A binder for this site had to cover a largely nonpolar, mostly helical surface, where leucine, isoleucine and aromatic side chains lay among scattered polar groups. The target was a DUF3558 domain-containing protein from Myxococcia, and the binder was a nanobody. All structures and effects on binding described here were predicted by computation rather than measured in a laboratory.

Target sequence: MRRWSLCLAVLAGCSADTPAPLQPLDCVPAQPGELLQRGGAYYRCVDAQLIDGVGCGPEGYPLGYGAKYADRFALEIHPVLSEAGQRFLEDTGACLQQRMAAWITSGSSCGEVWTQAFEDHPGCYLDSGFCALELGDTLIISAAVDPEDHQLPEQQAQLEVIAAGCLDP

Starting nanobody: QVQLVESGGGLVQAGGSLRLSCAASGYTSSIYAMGWYRQAPGKERELVAGINRKKDVTYYADSVKGRFTISRDNAKNTVYLQMNSLKPEDTAVYYCAALRPGTVLILYWGQGTQVTVSS

In silico complex, binder last:
Amino acid sequence: MRRWSLCLAVLAGCSADTPAPLQPLDCVPAQPGELLQRGGAYYRCVDAQLIDGVGCGPEGYPLGYGAKYADRFALEIHPVLSEAGQRFLEDTGACLQQRMAAWITSGSSCGEVWTQAFEDHPGCYLDSGFCALELGDTLIISAAVDPEDHQLPEQQAQLEVIAAGCLDP
Amino acid sequence: QVQLVESGGGLVQAGGSLRLSCAASGYTSSIYAMGWYRQAPGKERELVAGINRKKDVTYYADSVKGRFTISRDNAKNTVYLQMNSLKPEDTAVYYCAALRPGTVLILYWGQGTQVTVSS
């Protein structure tokens, strides 16, 4: 029995009650020049590492929004935009992924991911030059968003940030 | 909080003309741009024409340039699409849309109006 008269749990497994340290995810966000090739790959990597590998699933932000639109923008929308519109999509897509990578951890919940990802949208859009987009590019990009996603409360809550930056005097 | 109602669709022979109207109501002072889109059976919805609030910038898809004209009456909050020299390939449901500033990439959509061009 006994070489271990000290608590077995103390020596071998007593640290089992210690929470695992929060870790960055093992996912590399895209650079702007990579978005056509990679599409939504970053978001699929993120989902595979959340909730102990269960992910947030098809209704969560990584798959249900991030990957969906990253793929659609790369495959269907980018080719029909002006050169400036193409650069905007590349810069915005990379910005969103890079901001997510800066805050997401192994302990992030699906609700936190949803909320924080959408909070990054207005800043990424403004920093990537949304206000300077040509009318056709703006209308083409806007129409790529599914109608049910237009109704999200998160889209409604961000009005002031974008409006202040883009309103024509 | 913006409602859009299209009208003016119908059946027309090739070479004919139609004028579509889209009346906006509700919180219309925030509308930044308006556009007409169309969707033919089995195809993706495509932008046809757009106009900004000041009416100094317009967009036309290559397939309609020289045939279609978008215009806007800000006093009536109404956008128009004059469609001339219609072709069978213009057959589609036409949708009006309005873009609000501050809901970037979010459009309000009308319910659509059918345009059918017979040969």
């Amino acid at each position: 029995m006994r070489r271990w008269s000290l608590c077995l749990a103390v020596l071998a497994g007593c640290s089992a009650d210690t929470p695992a340290p929060l870790q960055p995810l093992d996912c590399v966000p895209a650079q702007p020049g990579e978005l056509l090739q990679r599409g939504g790959a970053y978001y699929r990597c993120v989902d595979a590492q959340l909730i102990d590998g269960v992910g947030c699933g098809p209704e969560g932000y990584p798959l249900g929004y991030g990957a969906k639109y990253a793929d659609r923008f790369a495959l269907e929308i980018h080719p029909v935009l002006s050169e400036a519109g193409q650069r905007f999509l590349e810069d915005t897509g990379a910005c969103l992924q890079q901001r997510m990578a800066a805050w997401i951890t192994s302990g992030s919940s699906c609700g936190e991911v949803w909320t924080q990802a959408f909070e990054d949208h207005p800043g990424c859009y403004l920093d990537s030059g949304f206000c300077a987009l040509e009318l056709g590019d703006t209308l083409i990009i806007s129409a790529a968003v599914d109608p049910e996603d237009h109704q999200l409360p998160e889209q409604q809550a961000q009005l002031e940030v974008i409006a202040a930056g883009c309103l024509d005097p | 909080q913006v409602q859009l109602v299209e009208s003016g669709g119908g059946l027309v022979q090739a070479g004919g003309s139609l004028r579509l109207s889209c009346a906006a109501s509700g919180y219309t002072s925030s509308i930044y741009a308006m556009g007409w889109y169309r969707q033919a059976p089995g195809k993706e919805r495509e932008l046809v024409a757009g106009i900004n609030r000041k009416k100094d910038v317009t967009y036309y898809a290559d397939s309609v340039k020289g045939r279609f004209t978008i215009s806007r009456d800000n006093a009536k909050n109404t956008v128009y699409l004059q469609m001339n020299s219609l072709k069978p390939e213009d057959t589609a449901v036409y949708y009006c849309a309005a873009l609000r500033p501050g809901t970037v990439l979010i459009l309000y959509w009308g319910q659509g109006t059918q345009v059918t061009v017979s040969s």

Numbering is sequential along each chain, without an antibody scheme, so residues above 119 always belong to the target. All replacements were in the nanobody. Each variant was built on and compared with the reference, the best design up to that point.

## Variant 1

Ile51 to Thr in CDR2 was combined with Leu99 to Phe and Leu107 to Met in CDR3. The predicted verdict was a greatly impaired binder. Leu107 had rested against target Ser142 and Ala143, with a backbone hydrogen bond to His150, while the other two only grazed the target. No reliable pose emerged to show which replacement mattered.

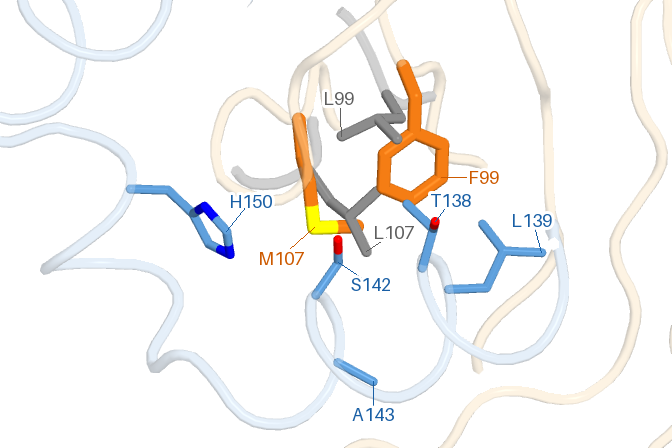
Leu107 to Met and Leu99 to Phe near target Ser142, Ala143 and His150, with old side chains gray, new ones orange and target residues blue. Throughout, dashed lines are the polar contacts of just the one model drawn; only those that persist from model to model count as bonds in the text.

## Variant 2

Thr58 to Leu and Tyr59 to Phe in CDR2, with Ile106 to Phe in CDR3, yielded a much looser predicted binder. Tyr59 had covered target Gly136, Thr58 had brushed Leu135, and Ile106 had skirted His150 and Gln155. Lost hydroxyls or added bulk could have been responsible, but the complex was too uncertain to tell.

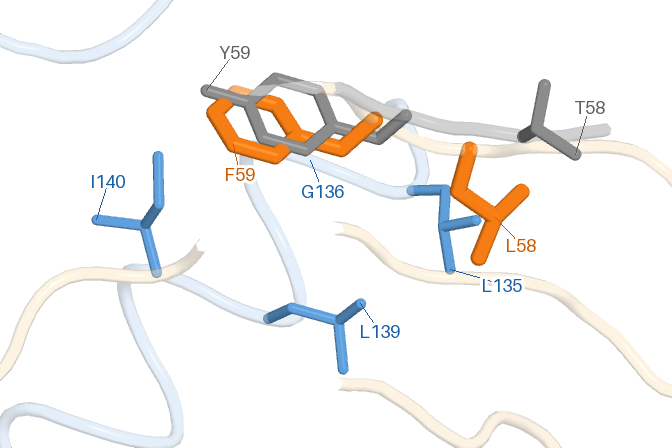
Tyr59 to Phe and Thr58 to Leu, overlaid on the earlier pose near target Leu135 and Gly136.

## Variant 3

With Ile51 to Val and, in CDR3, Arg100 to Leu, the nanobody was expected to bind about as tightly as the reference. Valine kept the faint contact with target Leu135, while Leu100 lost arginine's marginal reach to Gln156. Both positions seemed peripheral, and the reference stood.

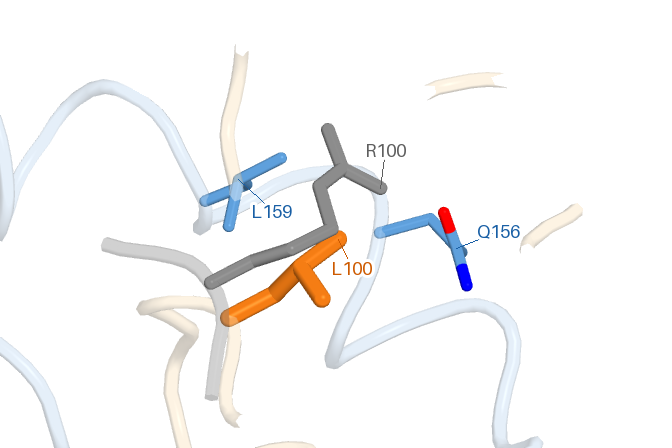
Arg100 to Leu, with target Gln156 and Leu159.

## Variant 4

Ile51 to Val was paired with Gly102 to Trp in CDR3. The computed verdict was an impaired binder. Glycine had lain lightly against target Leu159, Ile162 and Ala163. Tryptophan pressed on Ile162 and Cys166, but binder Leu105 lost target Tyr125, suggesting that the large ring disturbed the loop. Val51 still grazed Leu135.

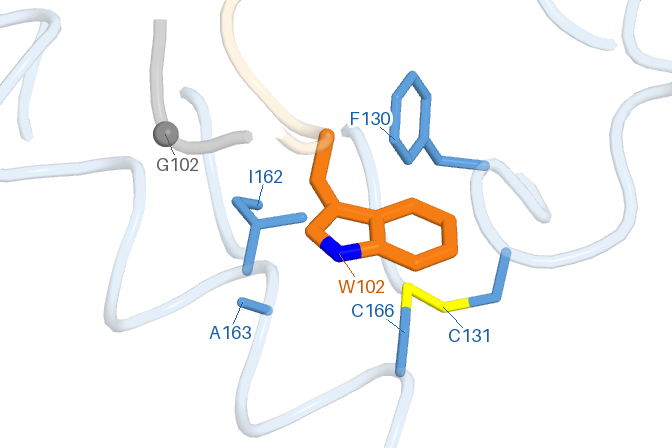
Gly102 to Trp near target Ile162 and Cys166, with the old binder overlaid on the new pose.

## Variant 5

Gly102 to Val and Leu107 to Tyr gave far looser predicted binding. No dependable pose remained. Branching near target Leu159 and Ala163, or a ring where leucine had met Ser142 and Ala143, may have crowded the interface.

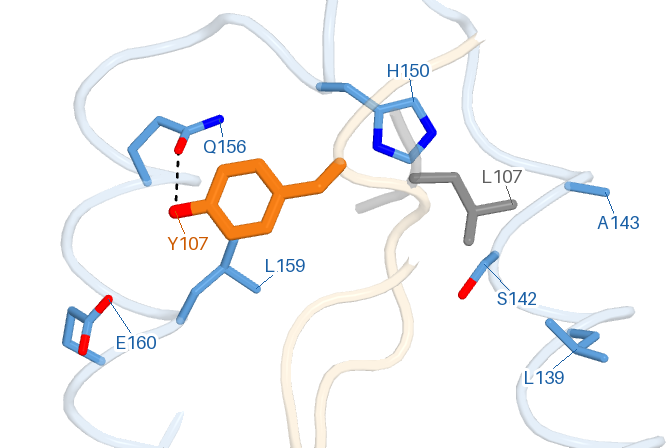
Leu107 to Tyr near target Ser142, Ala143 and His150.

## Variant 6

Carrying Asn52 to Tyr in CDR2, with Pro101 to His and Ile106 to Ala in CDR3, this variant was expected to bind more tightly than the reference. Tyr52 lay against target Leu135, which asparagine had scarcely reached, and Ala106 settled onto His150. His101 gave up proline's contact with Leu167 and only brushed Ala163.

Elsewhere, binder Val104 gained target Ala163 and binder Leu105 gained Phe130, while binder Val57 lost Leu135. An aromatic face plausibly suited that leucine, and a smaller residue at 106 may have let CDR3 sit closer. All three replacements entered the reference.

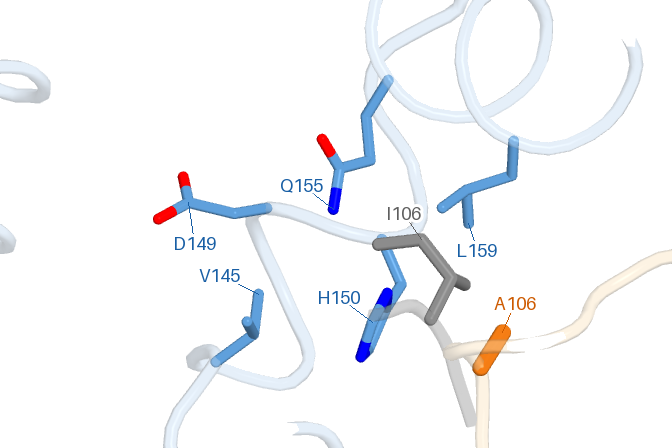
Ile106 to Ala near target His150 and Gln155.

## Variant 7

Asp56 to Pro in CDR2 accompanied Val104 to Pro in CDR3. The predicted verdict was an improved binder. Pro104 kept valine's contacts with target Phe130 and Ala163 and added Leu159, whereas position 56 had no lasting contact before or after. The compact ring appeared to suit this nonpolar patch, although either proline could have helped by stiffening its loop. Both were carried forward.

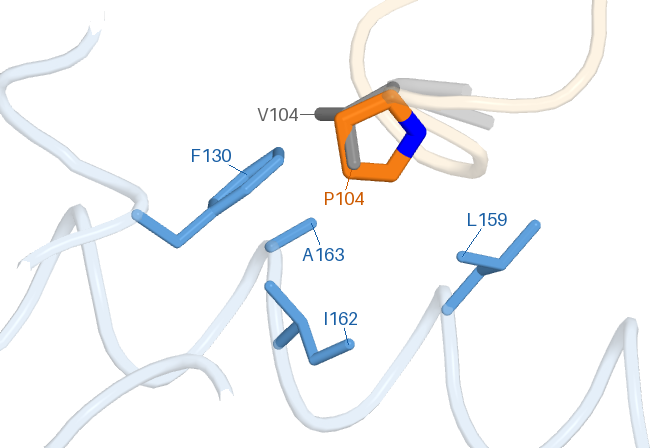
Val104 to Pro among target Phe130, Leu159, Ile162 and Ala163.

## Variant 8

Tyr32 to Asn in CDR1, with Arg100 to Leu, yielded a tighter predicted binder. Tyr32 had grazed target Thr138, and neither new residue held a contact, though binder Leu105 gained target Ile141. Contacts at the replaced positions did not explain the gain, which may have been indirect. This variant became the reference.

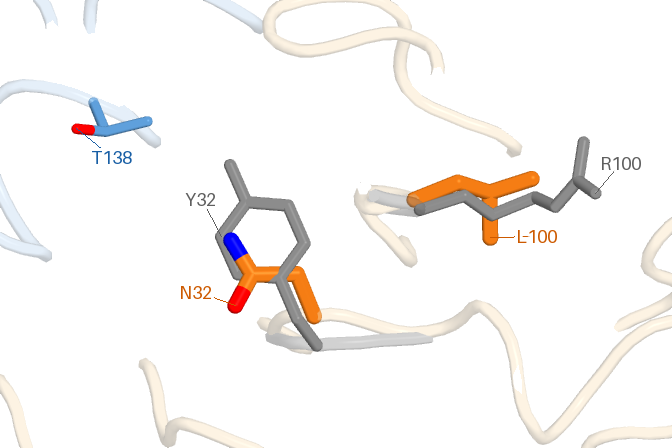
Tyr32 to Asn and Arg100 to Leu, with target Thr138.

## Variant 9

With Pro104 to Leu and Leu105 to His, the nanobody was expected to bind less tightly than the reference. Leu105 had nestled among target Tyr125, Phe130, Ile141, Ser142 and Leu159. Histidine kept only Tyr125, now with a hydrogen bond, and met Val145 and Gln155. The pose shifted, Leu104 moved toward target Phe88, Thr138 and Ile141, and binder Ala106 lost His150. The new contacts apparently did not repay the lost nonpolar fit.

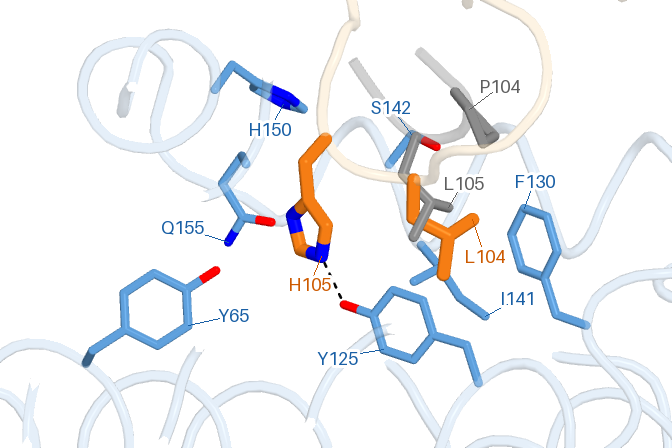
Leu105 to His and Pro104 to Leu near target Tyr125, Phe130 and Ile141.

## Variant 10

Gly35 to Leu in CDR1 came with Ile51 to Phe. The computed verdict was a severely impaired binder. The original residues had only brushed target Leu139 and Leu135, respectively. Larger side chains may have strained the nanobody's own packing, but there was no trustworthy pose to check.

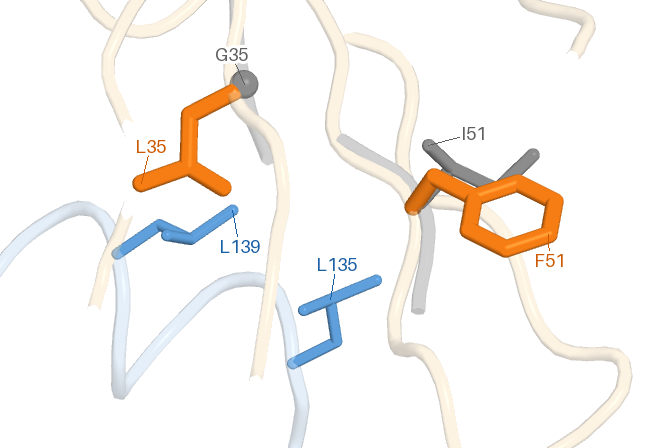
Gly35 to Leu and Ile51 to Phe, overlaid on the earlier pose near target Leu135 and Leu139.

## Variant 11

Leu99 to Phe and Pro104 to Leu produced far looser predicted binding. Leu99 had bordered target Thr138, Leu139 and Ser142, and Pro104 had occupied the patch around Phe130. The variant could not be placed reliably, as in the earlier case with Phe99, hinting at too little room for a ring there.

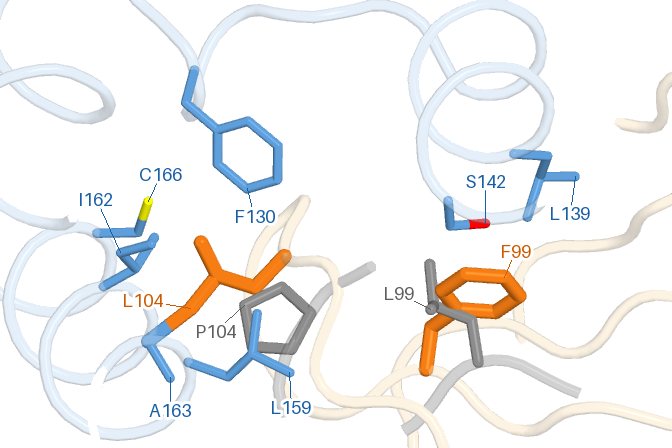
Pro104 to Leu and Leu99 to Phe near target Phe130, Leu139 and Leu159.

## Variant 12

The variant with Pro104 to Ile and Ala106 to Ser was modelled as binding less tightly than the reference. Ile104 left target Leu159, Ile162 and Ala163 for Tyr125 and Ile141, keeping Phe130 and adding a backbone hydrogen bond to Ser142. Ser106 exchanged alanine's packing against His150 for a backbone hydrogen bond. Binder Leu105 also lost Leu159, so withdrawal from that helix was a plausible cost.

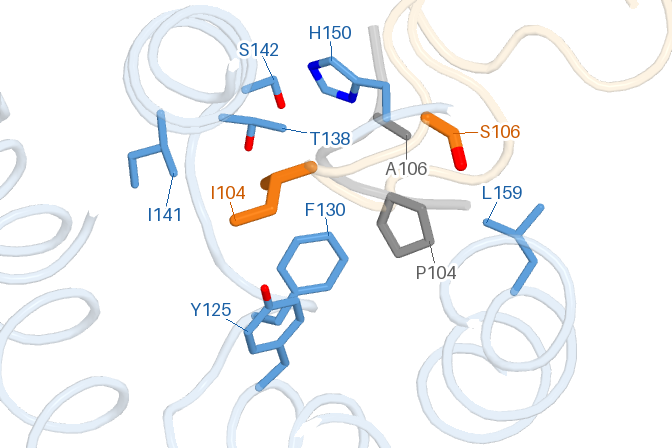
Pro104 to Ile and Ala106 to Ser near target Phe130, Ser142 and His150, with the old binder overlaid on the new pose.

## Variant 13

Ala33 to Leu in CDR1 joined Tyr52 to Trp and Gly102 to Gln. The predicted verdict was an impaired binder. Leu33 engaged target Leu135 and Leu139 where alanine had hardly reached, Trp52 kept Leu135, and Gln102 remained marginal. Binder Leu99 gained Ser142, while binder Leu105 lost Ile141. That loss may have mattered, but the contacts offered no clear explanation.

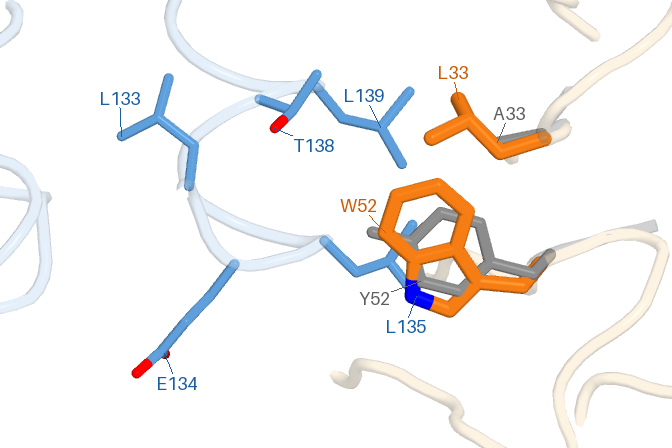
Tyr52 to Trp and Ala33 to Leu near target Leu135 and Leu139.

## Variant 14

Thr103 to Val and Leu105 to Arg, both in CDR3, yielded a much looser predicted binder. Val103 made firmer contact with target Leu159. Arg105 hydrogen-bonded to target Tyr65, Tyr125 and His150, but gave up Phe130, Ile141, Ser142 and Leu159. A charged group was probably a poor substitute for leucine among those mostly nonpolar neighbours.

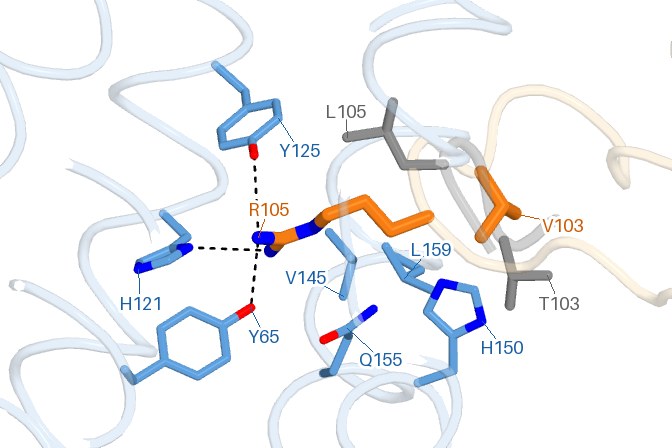
Leu105 to Arg and Thr103 to Val near target Tyr65, Tyr125 and Leu159.

## Variant 15

With Gly50 to Tyr in CDR2 and Leu105 to Trp, binding was expected to be far weaker than in the reference. Gly50 had just touched target Leu135 and Leu139, and Leu105 had already been closely surrounded. Either ring might have been too large, though no credible pose was available to confirm it.

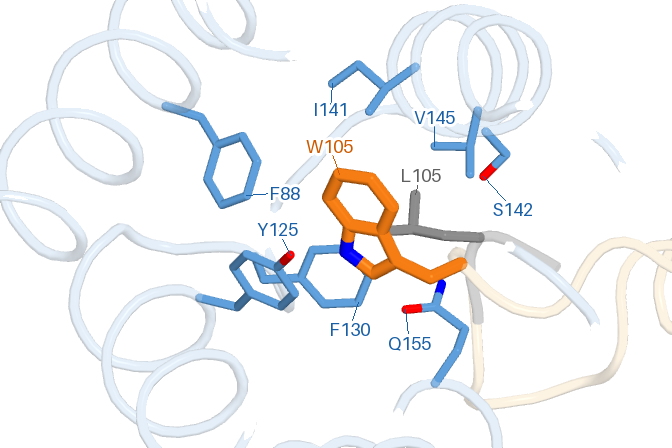
Leu105 to Trp among target Tyr125, Phe130 and Ile141.

## Variant 16

Pro104 to Gly was combined with Leu105 to Ile. The computed verdict was a greatly impaired binder. Glycine only skimmed target Phe130 and Leu159. Isoleucine kept Ser142 and Leu159 but lost Tyr125, Phe130 and Ile141. A more flexible loop and branching nearer the backbone may both have spoiled the fit.

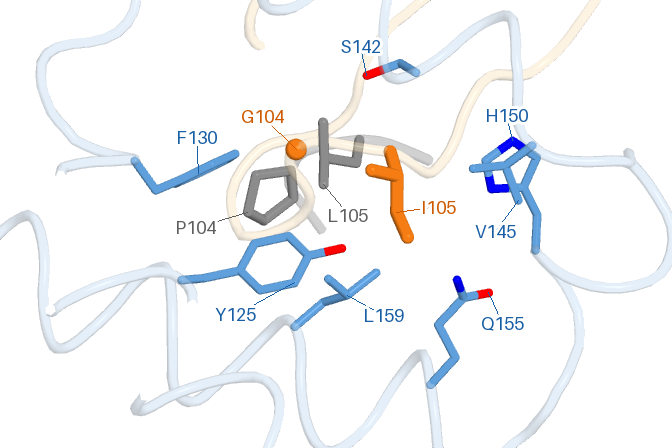
Leu105 to Ile and Pro104 to Gly near target Phe130, Ser142 and Leu159.

## Variant 17

Leu99 to Asn, Gly102 to Leu and Leu105 to Val gave much looser predicted binding. Positions 99 and 102 stayed marginal. Val105 retained target Phe130 and Leu159 but lost Tyr125 and Ile141, and binder Pro104 lost Leu159. New backbone hydrogen bonds from both residues to Ser142 seemingly could not offset the reduced packing.

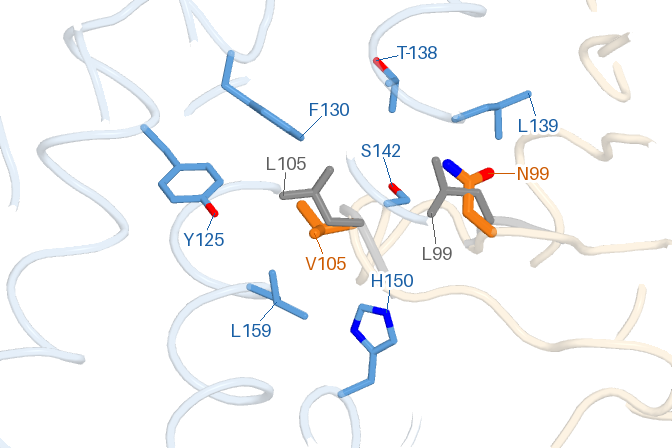
Leu105 to Val and Leu99 to Asn near target Phe130, Leu139 and Ser142.

## The resulting design

Variant 8 was the best overall, with predicted binding far better than at the start. It carried Tyr32 to Asn, Asn52 to Tyr, Asp56 to Pro, Arg100 to Leu, Pro101 to His, Val104 to Pro and Ile106 to Ala.

Final nanobody: QVQLVESGGGLVQAGGSLRLSCAASGYTSSINAMGWYRQAPGKERELVAGIYRKKPVTYYADSVKGRFTISRDNAKNTVYLQMNSLKPEDTAVYYCAALLHGTPLALYWGQGTQVTVSS

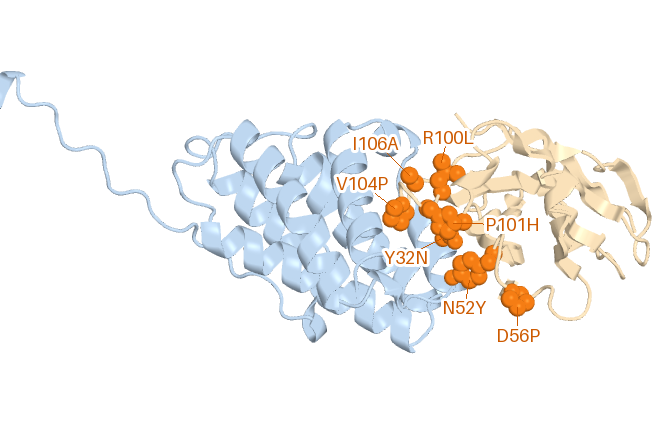
The final complex, with the target pale blue, the binder pale orange and side chains that differ from the start as orange spheres.

Because replacements always came in groups, preferences at single positions remained inferences. The predictions favored a closely fitted, nonpolar CDR3: proline at 104 against target Phe130, Leu159, Ile162 and Ala163, leucine at 105 reaching Tyr125, Phe130 and Ile141, alanine at 106 against His150, and leucine at 107 over Ser142 and Ala143. Binder Tyr52 and Tyr59 supplied aromatic cover around target Leu135. The nanobody's framework residues Tyr37, Leu47 and Trp109, never varied, met the helix spanning Gly136 to Ala143, with Tyr37 hydrogen-bonded to the backbone of Leu139.

The predictions disfavored variants that enlarged the binder's glycines at 35, 50 or 102, placed aromatic rings at 99 or 105 to 107, or traded the nonpolar fit of Pro104 and Leu105 for extra hydrogen bonds.